Substitutions in a nanobody designed against FtsQ

The target was the cell division protein FtsQ from Enterobacteriaceae.

Target sequence: MKVLQGYREMGQMLAKDRFTLKEAAMTARRSWQLTLNNDIKLNLGRGDTMKRLARFVELYPVLQQQAQTDGKRISYVDLRYDSGAAVGWAPLPPEESTQQQNQAQAEQQ

Starting nanobody, numbered sequentially along its chain: QVQLVESGGGLVQPGGSLRLSCAASGFTSPPSLMNWYRQVPGQGLEWVTSILLSGSTVYADSVKGRFTVSRDNPKSTVSLQMNSLKPEDTGVYYCMAIEDLTTGDKHWGQGTQVTVSS

Structure prediction before any mutation:
Amino acid sequence: MKVLQGYREMGQMLAKDRFTLKEAAMTARRSWQLTLNNDIKLNLGRGDTMKRLARFVELYPVLQQQAQTDGKRISYVDLRYDSGAAVGWAPLPPEESTQQQNQAQAEQQ
Amino acid sequence: QVQLVESGGGLVQPGGSLRLSCAASGFTSPPSLMNWYRQVPGQGLEWVTSILLSGSTVYADSVKGRFTVSRDNPKSTVSLQMNSLKPEDTGVYYCMAIEDLTTGDKHWGQGTQVTVSS
Repeated sequence: MKVLQGYREMGQMLAKDRFTLKEAAMTARRSWQLTLNNDIKLNLGRGDTMKRLARFVELYPVLQQQAQTDGKRISYVDLRYDSGAAVGWAPLPPEESTQQQNQAQAEQQ
Repeated sequence: QVQLVESGGGLVQPGGSLRLSCAASGFTSPPSLMNWYRQVPGQGLEWVTSILLSGSTVYADSVKGRFTVSRDNPKSTVSLQMNSLKPEDTGVYYCMAIEDLTTGDKHWGQGTQVTVSS
């Protein structure tokens, strides 16, 4: 399978769900690592990358709900596990935290 | 009326294992999302893991490789297998269900205590 074809397929799938690929890399062990436009890093590994990417898309609403609840952002999603994913969090940038808090307060008013 | 009941907590030594269970009742269909949270004394709730109706799972990085979540949709149960337990895993573990992600309404259990101590 050509590396370029895999890159294009992943980009097209992500675009359907309003993600944009910022960077994609294949490691020496032929493992895919992606960075999305919102700086989320995905570790897809060597397995069925399209199924793993689809799993990320399915999980994203769950992860975003948790991120909003905790006032954090998704830093990485590790999809290299058999049947699941692991997530790492990062703090929101200070300006984004202020905007989100201000928007919530304004909506209450 | 929706009810969630956790069980299986207890006292265990570091390196030990426990299996938690959460029995759900009162849902008209299996919930879209089943979750485990824990509350460490003196801190807020920490998300531990989620499992979707599809069986897809996601874990907090701190528990990956040690915890395994599973669900039995016909029996409306979710389980959490906890291996290689550490003292920092001590807390009250809560089951939480979201029936439909578009509404996001949350249903919480009462919690089960897990204590990891020498």

Every structure and binding effect described here was predicted by computation rather than measured.

1. Relative to the starting design, Ile98Leu, Leu101Asp and Lys106Gly in the nanobody's CDR3 made the predicted interaction weaker. Leu101 had rested against target Val62, while Ile98 and Lys106 only grazed the target. The mutant could not be placed reliably on FtsQ. A carboxylate beside the nonpolar valine was a plausible cause, but its effect was not isolated.

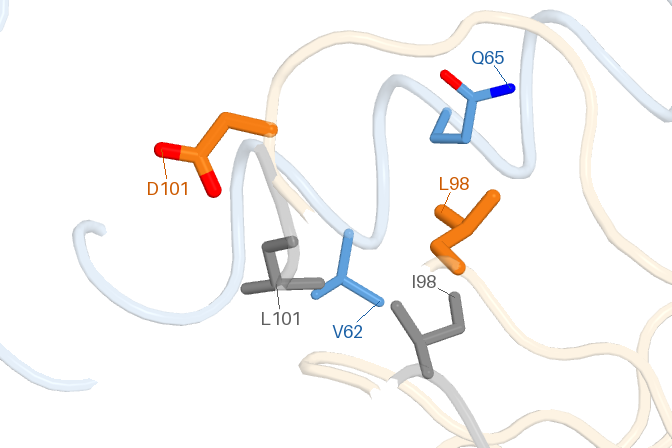
Ile98Leu and Leu101Asp near target Val62 and Gln65, with old side chains gray, new ones orange and target residues blue. In every panel, a dashed line is a polar contact in that particular model; the text counts only contacts that most of the models share.

2. Under Thr102Arg, the computed affinity stayed about the same. This CDR3 threonine had no stable contact to lose, and the arginine mutant's pose was too uncertain to interpret. The starting design was retained.

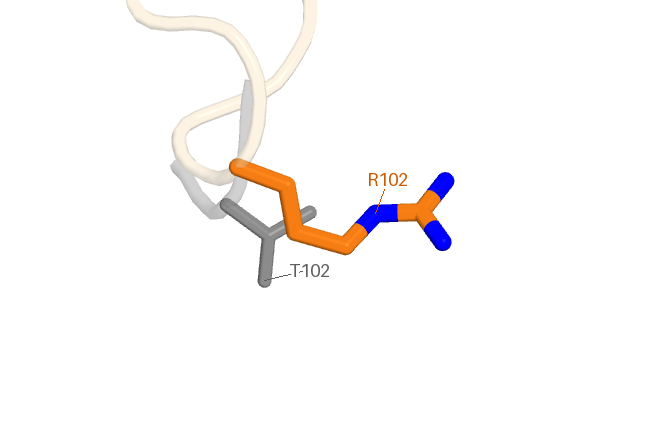
Thr102Arg, with no target residue near enough to draw.

3. With Leu33Val in CDR1 and Ser56Lys and Val58Pro in CDR2, predicted binding deteriorated. Leu33 had touched target Val62, Ser56 had hydrogen-bonded to target Glu58, and Val58 had nestled among target Leu59, Leu63, Ala85 and Val87. No dependable pose emerged. Proline may have distorted the CDR2 strand, although any of the three substitutions could have contributed.

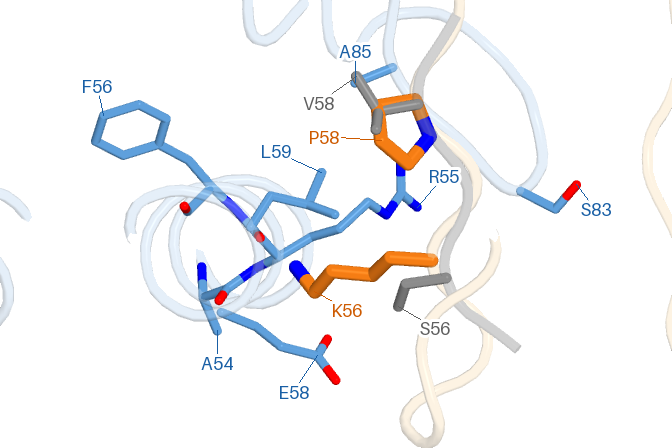
Val58Pro and Ser56Lys, laid onto the earlier design's pose, near target Arg55, Glu58, Leu59 and Ala85.

4. Against the starting design, the mutant carrying Leu33Ile, Thr57Asp and Gly104Lys won on predicted affinity. In CDR2, Asp57 kept the main-chain hydrogen bond with target Ala85 and added a bond to the backbone of target Gly84. Ile33 still met target Val62, and Lys104 in CDR3, like the glycine, only brushed target Gln65. The added bond was one possible source of the gain. All three substitutions were carried forward.

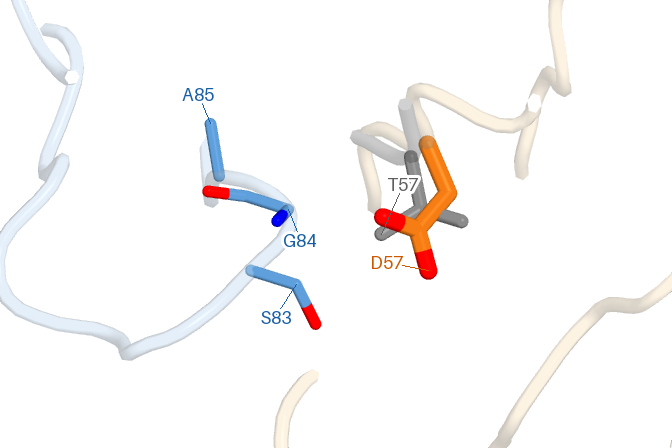
Thr57Asp beside target Ser83, Gly84 and Ala85.

5. The reversion Ile33Leu probably made no real difference to modelled affinity. Both isomers packed against target Val62, although binder Leu52 lost its contact with target Leu59. This suggested that the preceding gain had come from binder position 57, position 104 or both. Ile33 stayed.

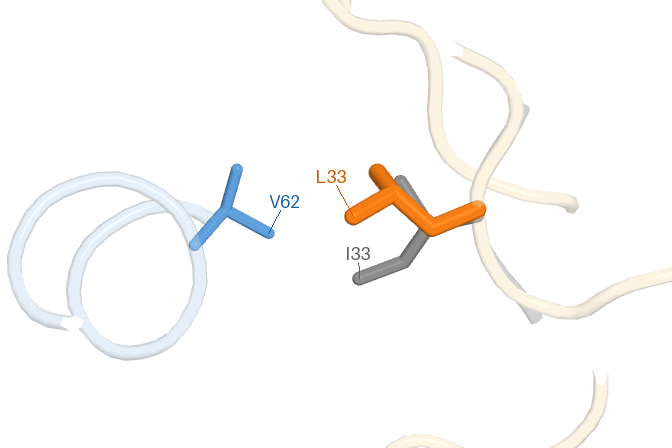
Ile33Leu beside target Val62.

6. Relative to the best design so far, Asp57Pro, Tyr59Pro and Ile98Leu made the predicted interaction far weaker. Binder residues 57 and 59 had paired, backbone to backbone, with the target strand at Ala85 and Val87. Proline lacks an amide hydrogen and fits poorly within a β-strand, so broken pairing was a likely explanation, though the mutant gave no trustworthy pose to confirm it.

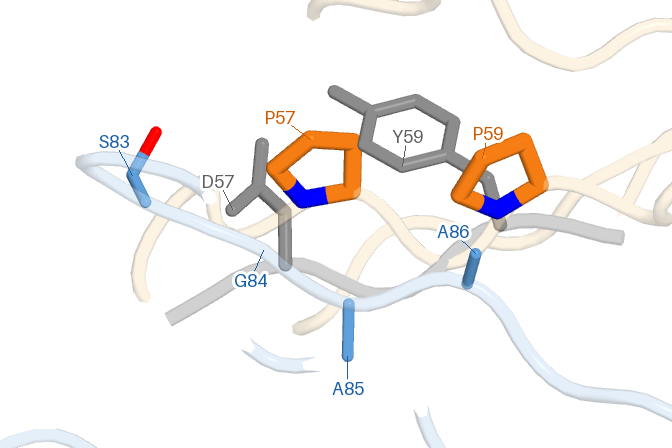
Asp57Pro and Tyr59Pro alongside target Ser83, Gly84, Ala85 and Ala86.

7. Under Ser32Glu, Ser56Leu and Thr102Arg, the computed affinity moved upward. Leu56 exchanged the serine's hydrogen bond to target Glu58 for packing against target Arg55, Glu58 and Leu59; even charged residues offer nonpolar surface along their carbon chains. Elsewhere, binder Lys104 settled against target Gln65, and binder Leu52 left target Leu59. Positions 32 and 102 made no lasting contact before or after, so Leu56 was the likeliest contributor, though unproven. All three were kept.

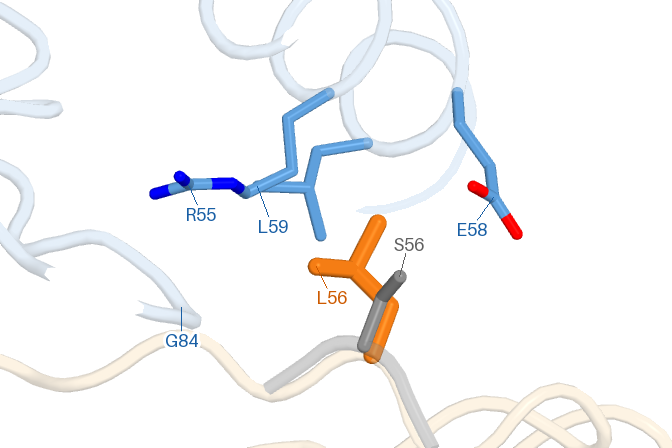
Ser56Leu near target Arg55, Glu58, Leu59 and Gly84.

8. Against the best design so far, the Val58Leu mutant lost heavily on predicted affinity. Valine had bridged the target's helix, at Leu59 and Leu63, and its strand, at Ala85 and Val87. Leucine kept only the helix contacts, and a new hydrogen bond from binder Asn35 to target Gln66 did not compensate. The site appeared to need a shape that reached both surfaces.

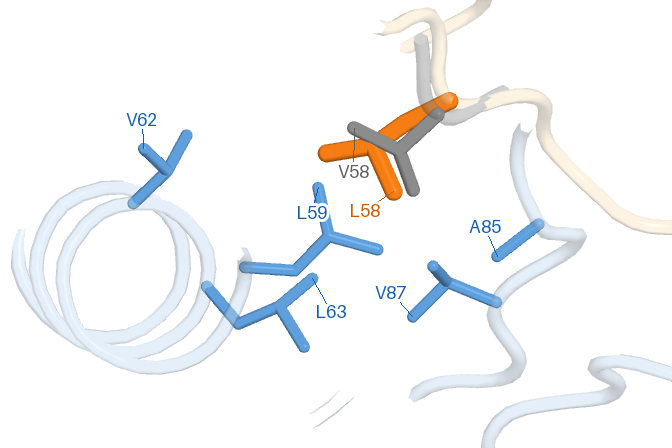
Val58Leu among target Leu59, Val62, Leu63, Ala85 and Val87.

9. Lys104Phe probably brought no real change in expected affinity. The ring lay against target Gln65 as the lysine had, suggesting that this contact did not require a positive charge. Lys104 was retained.

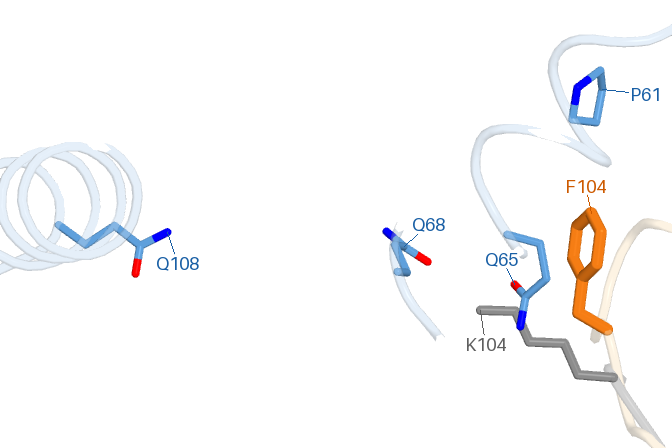
Lys104Phe near target Pro61, Gln65, Gln68 and Gln108.

10. Leu56Gln, Asp57Met and Lys104Tyr made the modelled interaction weaker than that of the best design so far. Gln56 preserved the leucine's packing partners and added hydrogen bonds to target Glu58 and the Gly84 backbone. Met57 kept the main-chain bond with target Ala85, and Tyr104 still touched target Gln65. The contacts did not explain the loss, although the cost of stripping water from a polar amide may have played a part.

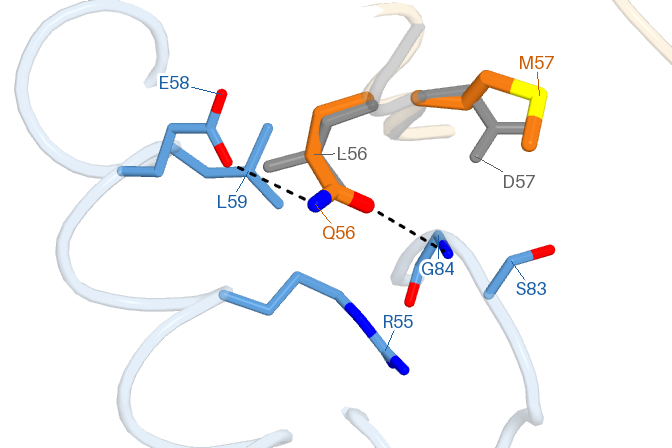
Leu56Gln and Asp57Met near target Arg55, Glu58, Leu59 and Gly84.

11. Under Leu52Thr, Ser54Asn and Val58Phe, all in CDR2, the predicted affinity hardly moved. Positions 52 and 54 both lost contact with target Glu58, whereas Phe58 kept the valine's helix and strand partners and added target Val62. In the binder's framework, Tyr37 gained a hydrogen bond to target Asp70, while Asp61 lost its backbone bond with target Val87. Gains and losses may have cancelled, and the mutant was not adopted.

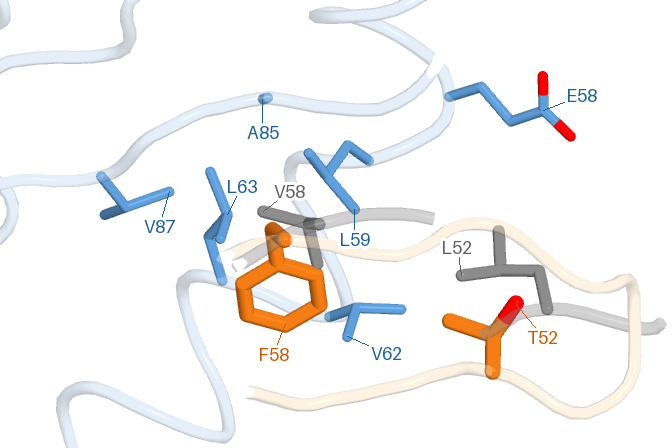
Val58Phe and Leu52Thr near target Glu58, Leu59, Val62, Leu63, Ala85 and Val87.

12. With Ile33Leu, Asp100Arg and Lys104Arg, computed binding held steady. Arg104 traded packing against target Gln65 for a hydrogen bond to target Gln68 and a salt bridge with target Glu107. Position 33 still met target Val62, and position 100 remained without a stable partner. Competition from water may have limited the value of the new polar contacts. None of the three was kept.

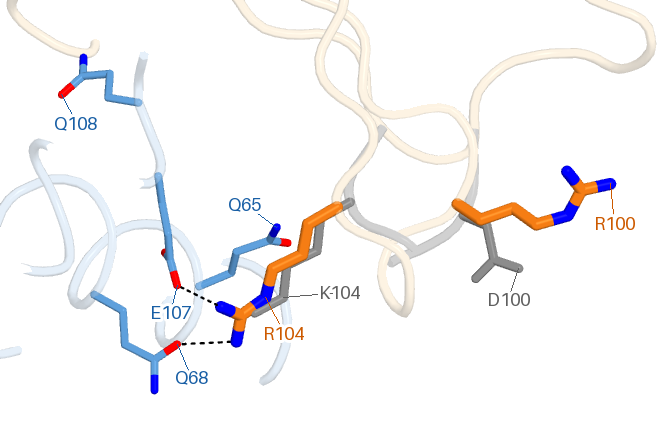
Lys104Arg and Asp100Arg with target Gln65, Gln68, Glu107 and Gln108.

13. Against the best design so far, the Ile33Ala mutant won on predicted affinity. Alanine scarcely reached target Val62, against which isoleucine had packed. However, binder Ser50 now met that valine, binder Leu52 regained target Leu59, and binder Asn35 hydrogen-bonded to target Gln66. The smaller side chain apparently let its neighbours approach the helix. Ala33 was carried forward.

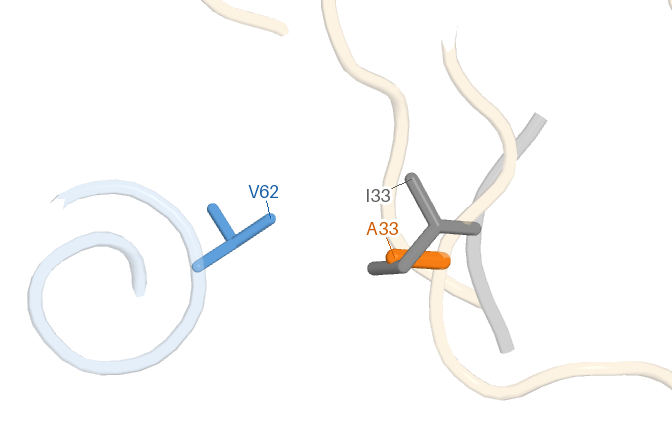
Ile33Ala beside target Val62.

14. Leu52Pro was predicted to cause a large loss of affinity. Leucine had spanned target Glu58, Leu59 and Val62, whereas proline reached only Val62. Binder Ser50 also left that valine, and binder Leu101 lost its backbone hydrogen bond to target Gln65. New contacts, including binder Tyr37 with target Asp70, seemingly could not offset the reduced coverage of the helix or a possible distortion of CDR2.

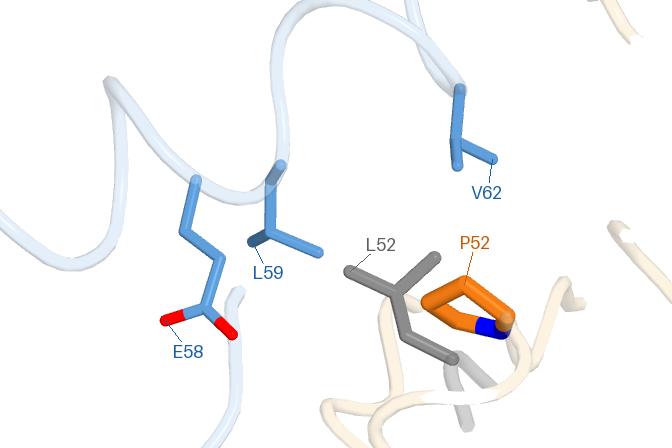
Leu52Pro near target Glu58, Leu59 and Val62.

15. Relative to the best design so far, Leu56Trp, Leu101Met and Lys106Thr made the computed interaction much weaker. Trp56 kept the leucine's partners and added a hydrogen bond to target Glu58. Met101 reached target Pro61 but lost the backbone bond to target Gln65, and Thr106 lacked the lysine's bond to target Thr69. Binder Asn35 and Ser50 also disengaged, suggesting a poorer fit along the helix that could not be assigned to one substitution.

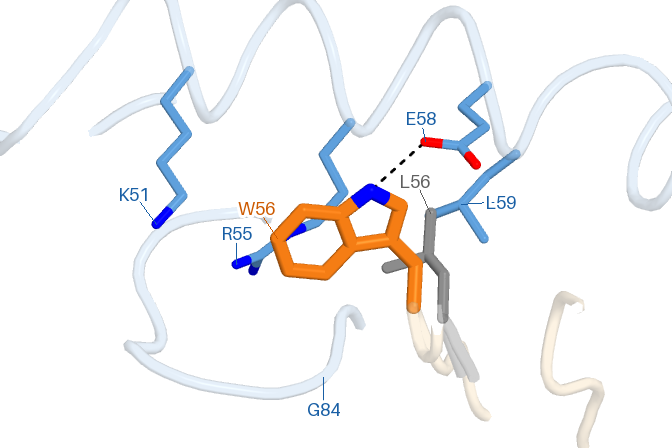
Leu56Trp near target Lys51, Arg55, Glu58, Leu59 and Gly84.

16. Under Ser29Phe, Leu101Ile and Asp105Ile, the modelled affinity moved downward. Positions 29 and 105 had no persistent target contact in either form. Ile101 kept target Val62 and added Pro61 but, like the methionine, lost the backbone bond to target Gln65. Binder Ser50 again left target Val62. Altered seating of CDR3 was a possible cause.

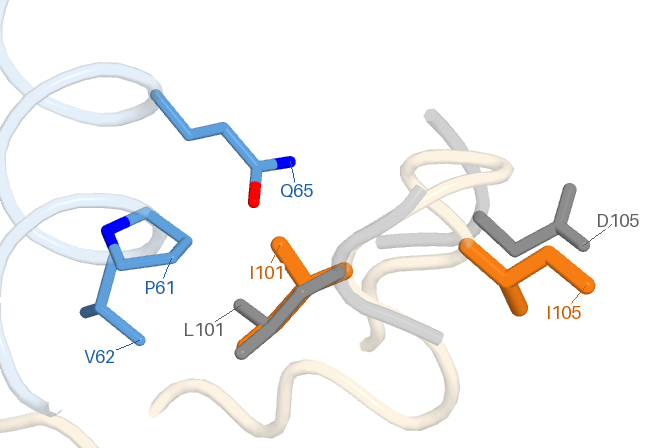
Leu101Ile and Asp105Ile with target Pro61, Val62 and Gln65.

17. With Asp57Phe, Val58Tyr and Lys106His, predicted binding deteriorated sharply. Phe57 added packing against target Ser83 and Gly84, while Tyr58 kept the valine's partners, reached target Val62 and hydrogen-bonded to target Gln66. His106 bonded to target Gln65 in place of Thr69. Yet binder Asn35 lost its bond to Gln66, and binder Tyr37 and Ser50 lost packing against the helix. The larger residues may have made their contacts at their neighbours' expense.

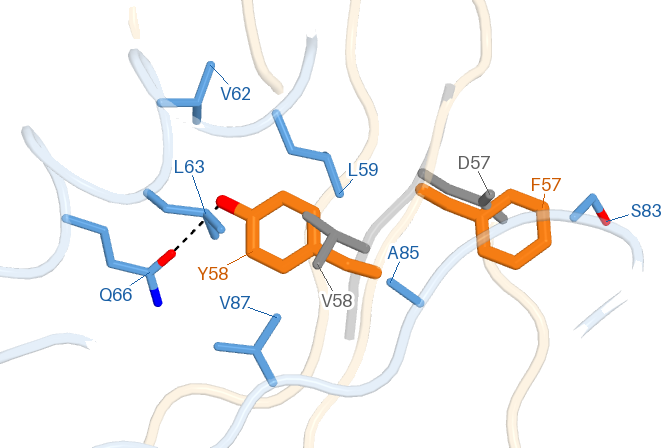
Val58Tyr and Asp57Phe near target Leu59, Val62, Gln66, Ser83 and Ala85.

18. Against the best design so far, the mutant carrying Ser50Gly, Leu56Phe and Tyr59Lys lost by a wide margin on computed affinity. The replaced CDR2 residues had touched target Val62, covered target Arg55, Glu58 and Leu59, and paired with the target strand, respectively. Without a reliable pose, the cause remained unresolved.

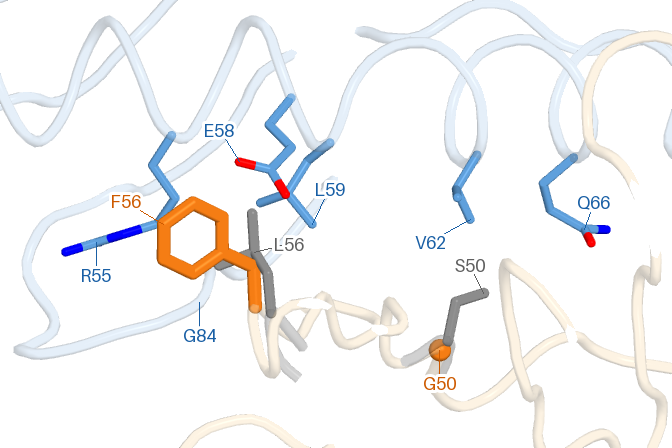
Leu56Phe and Ser50Gly near target Arg55, Glu58, Leu59, Val62 and Gln66.

19. Ala33Leu was expected to cost a great deal of affinity. Leucine restored direct packing against target Val62, but the contacts that binder Asn35, Ser50 and Leu52 had gained with alanine all disappeared. This single substitution supported the inference that bulk at position 33 held the neighbouring residues away from the helix.

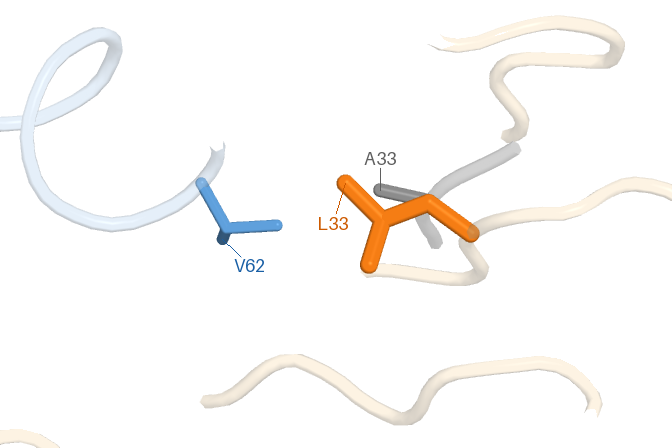
Ala33Leu beside target Val62.

The best design overall was mutant 13, which differed from the start by Ser32Glu, Leu33Ala, Ser56Leu, Thr57Asp, Thr102Arg and Gly104Lys. Its predicted binding was far better than that of the starting design, and its interface was modelled with moderate confidence.

Final sequence: QVQLVESGGGLVQPGGSLRLSCAASGFTSPPEAMNWYRQVPGQGLEWVTSILLSGLDVYADSVKGRFTVSRDNPKSTVSLQMNSLKPEDTGVYYCMAIEDLRTKDKHWGQGTQVTVSS

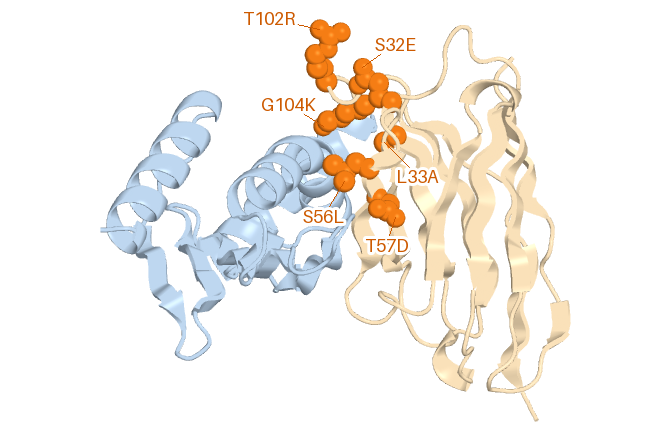
The final complex, with FtsQ pale blue, the nanobody pale orange and side chains that differ from the start as orange spheres.

The predictions favored a binder that engaged both a strand and a helix of FtsQ. Along the strand, the backbones of binder residues 57, 59 and 61 paired with target Ala85 and Val87, flanked by binder Trp47 against target Val87 and Trp89 and binder Lys64 against target Tyr81 and Ala86. Binder position 58 called for a nonpolar side chain touching both strand and helix: valine served, leucine did not, and phenylalanine was tolerated in one combination.

Along the helix, the clearest preference was for a small residue, alanine, at binder position 33, which seemed to let binder Asn35 and Ser50 reach target Gln66 and Val62. The favored design also had leucines at 52, 56 and 101 and a lysine at 106 bonded to target Thr69, although most evidence for these came from combined substitutions. Binder positions 102 and 104 were permissive. The predictions argued against proline in CDR2, bulk at position 33, and extra contacts gained at the cost of the existing fit.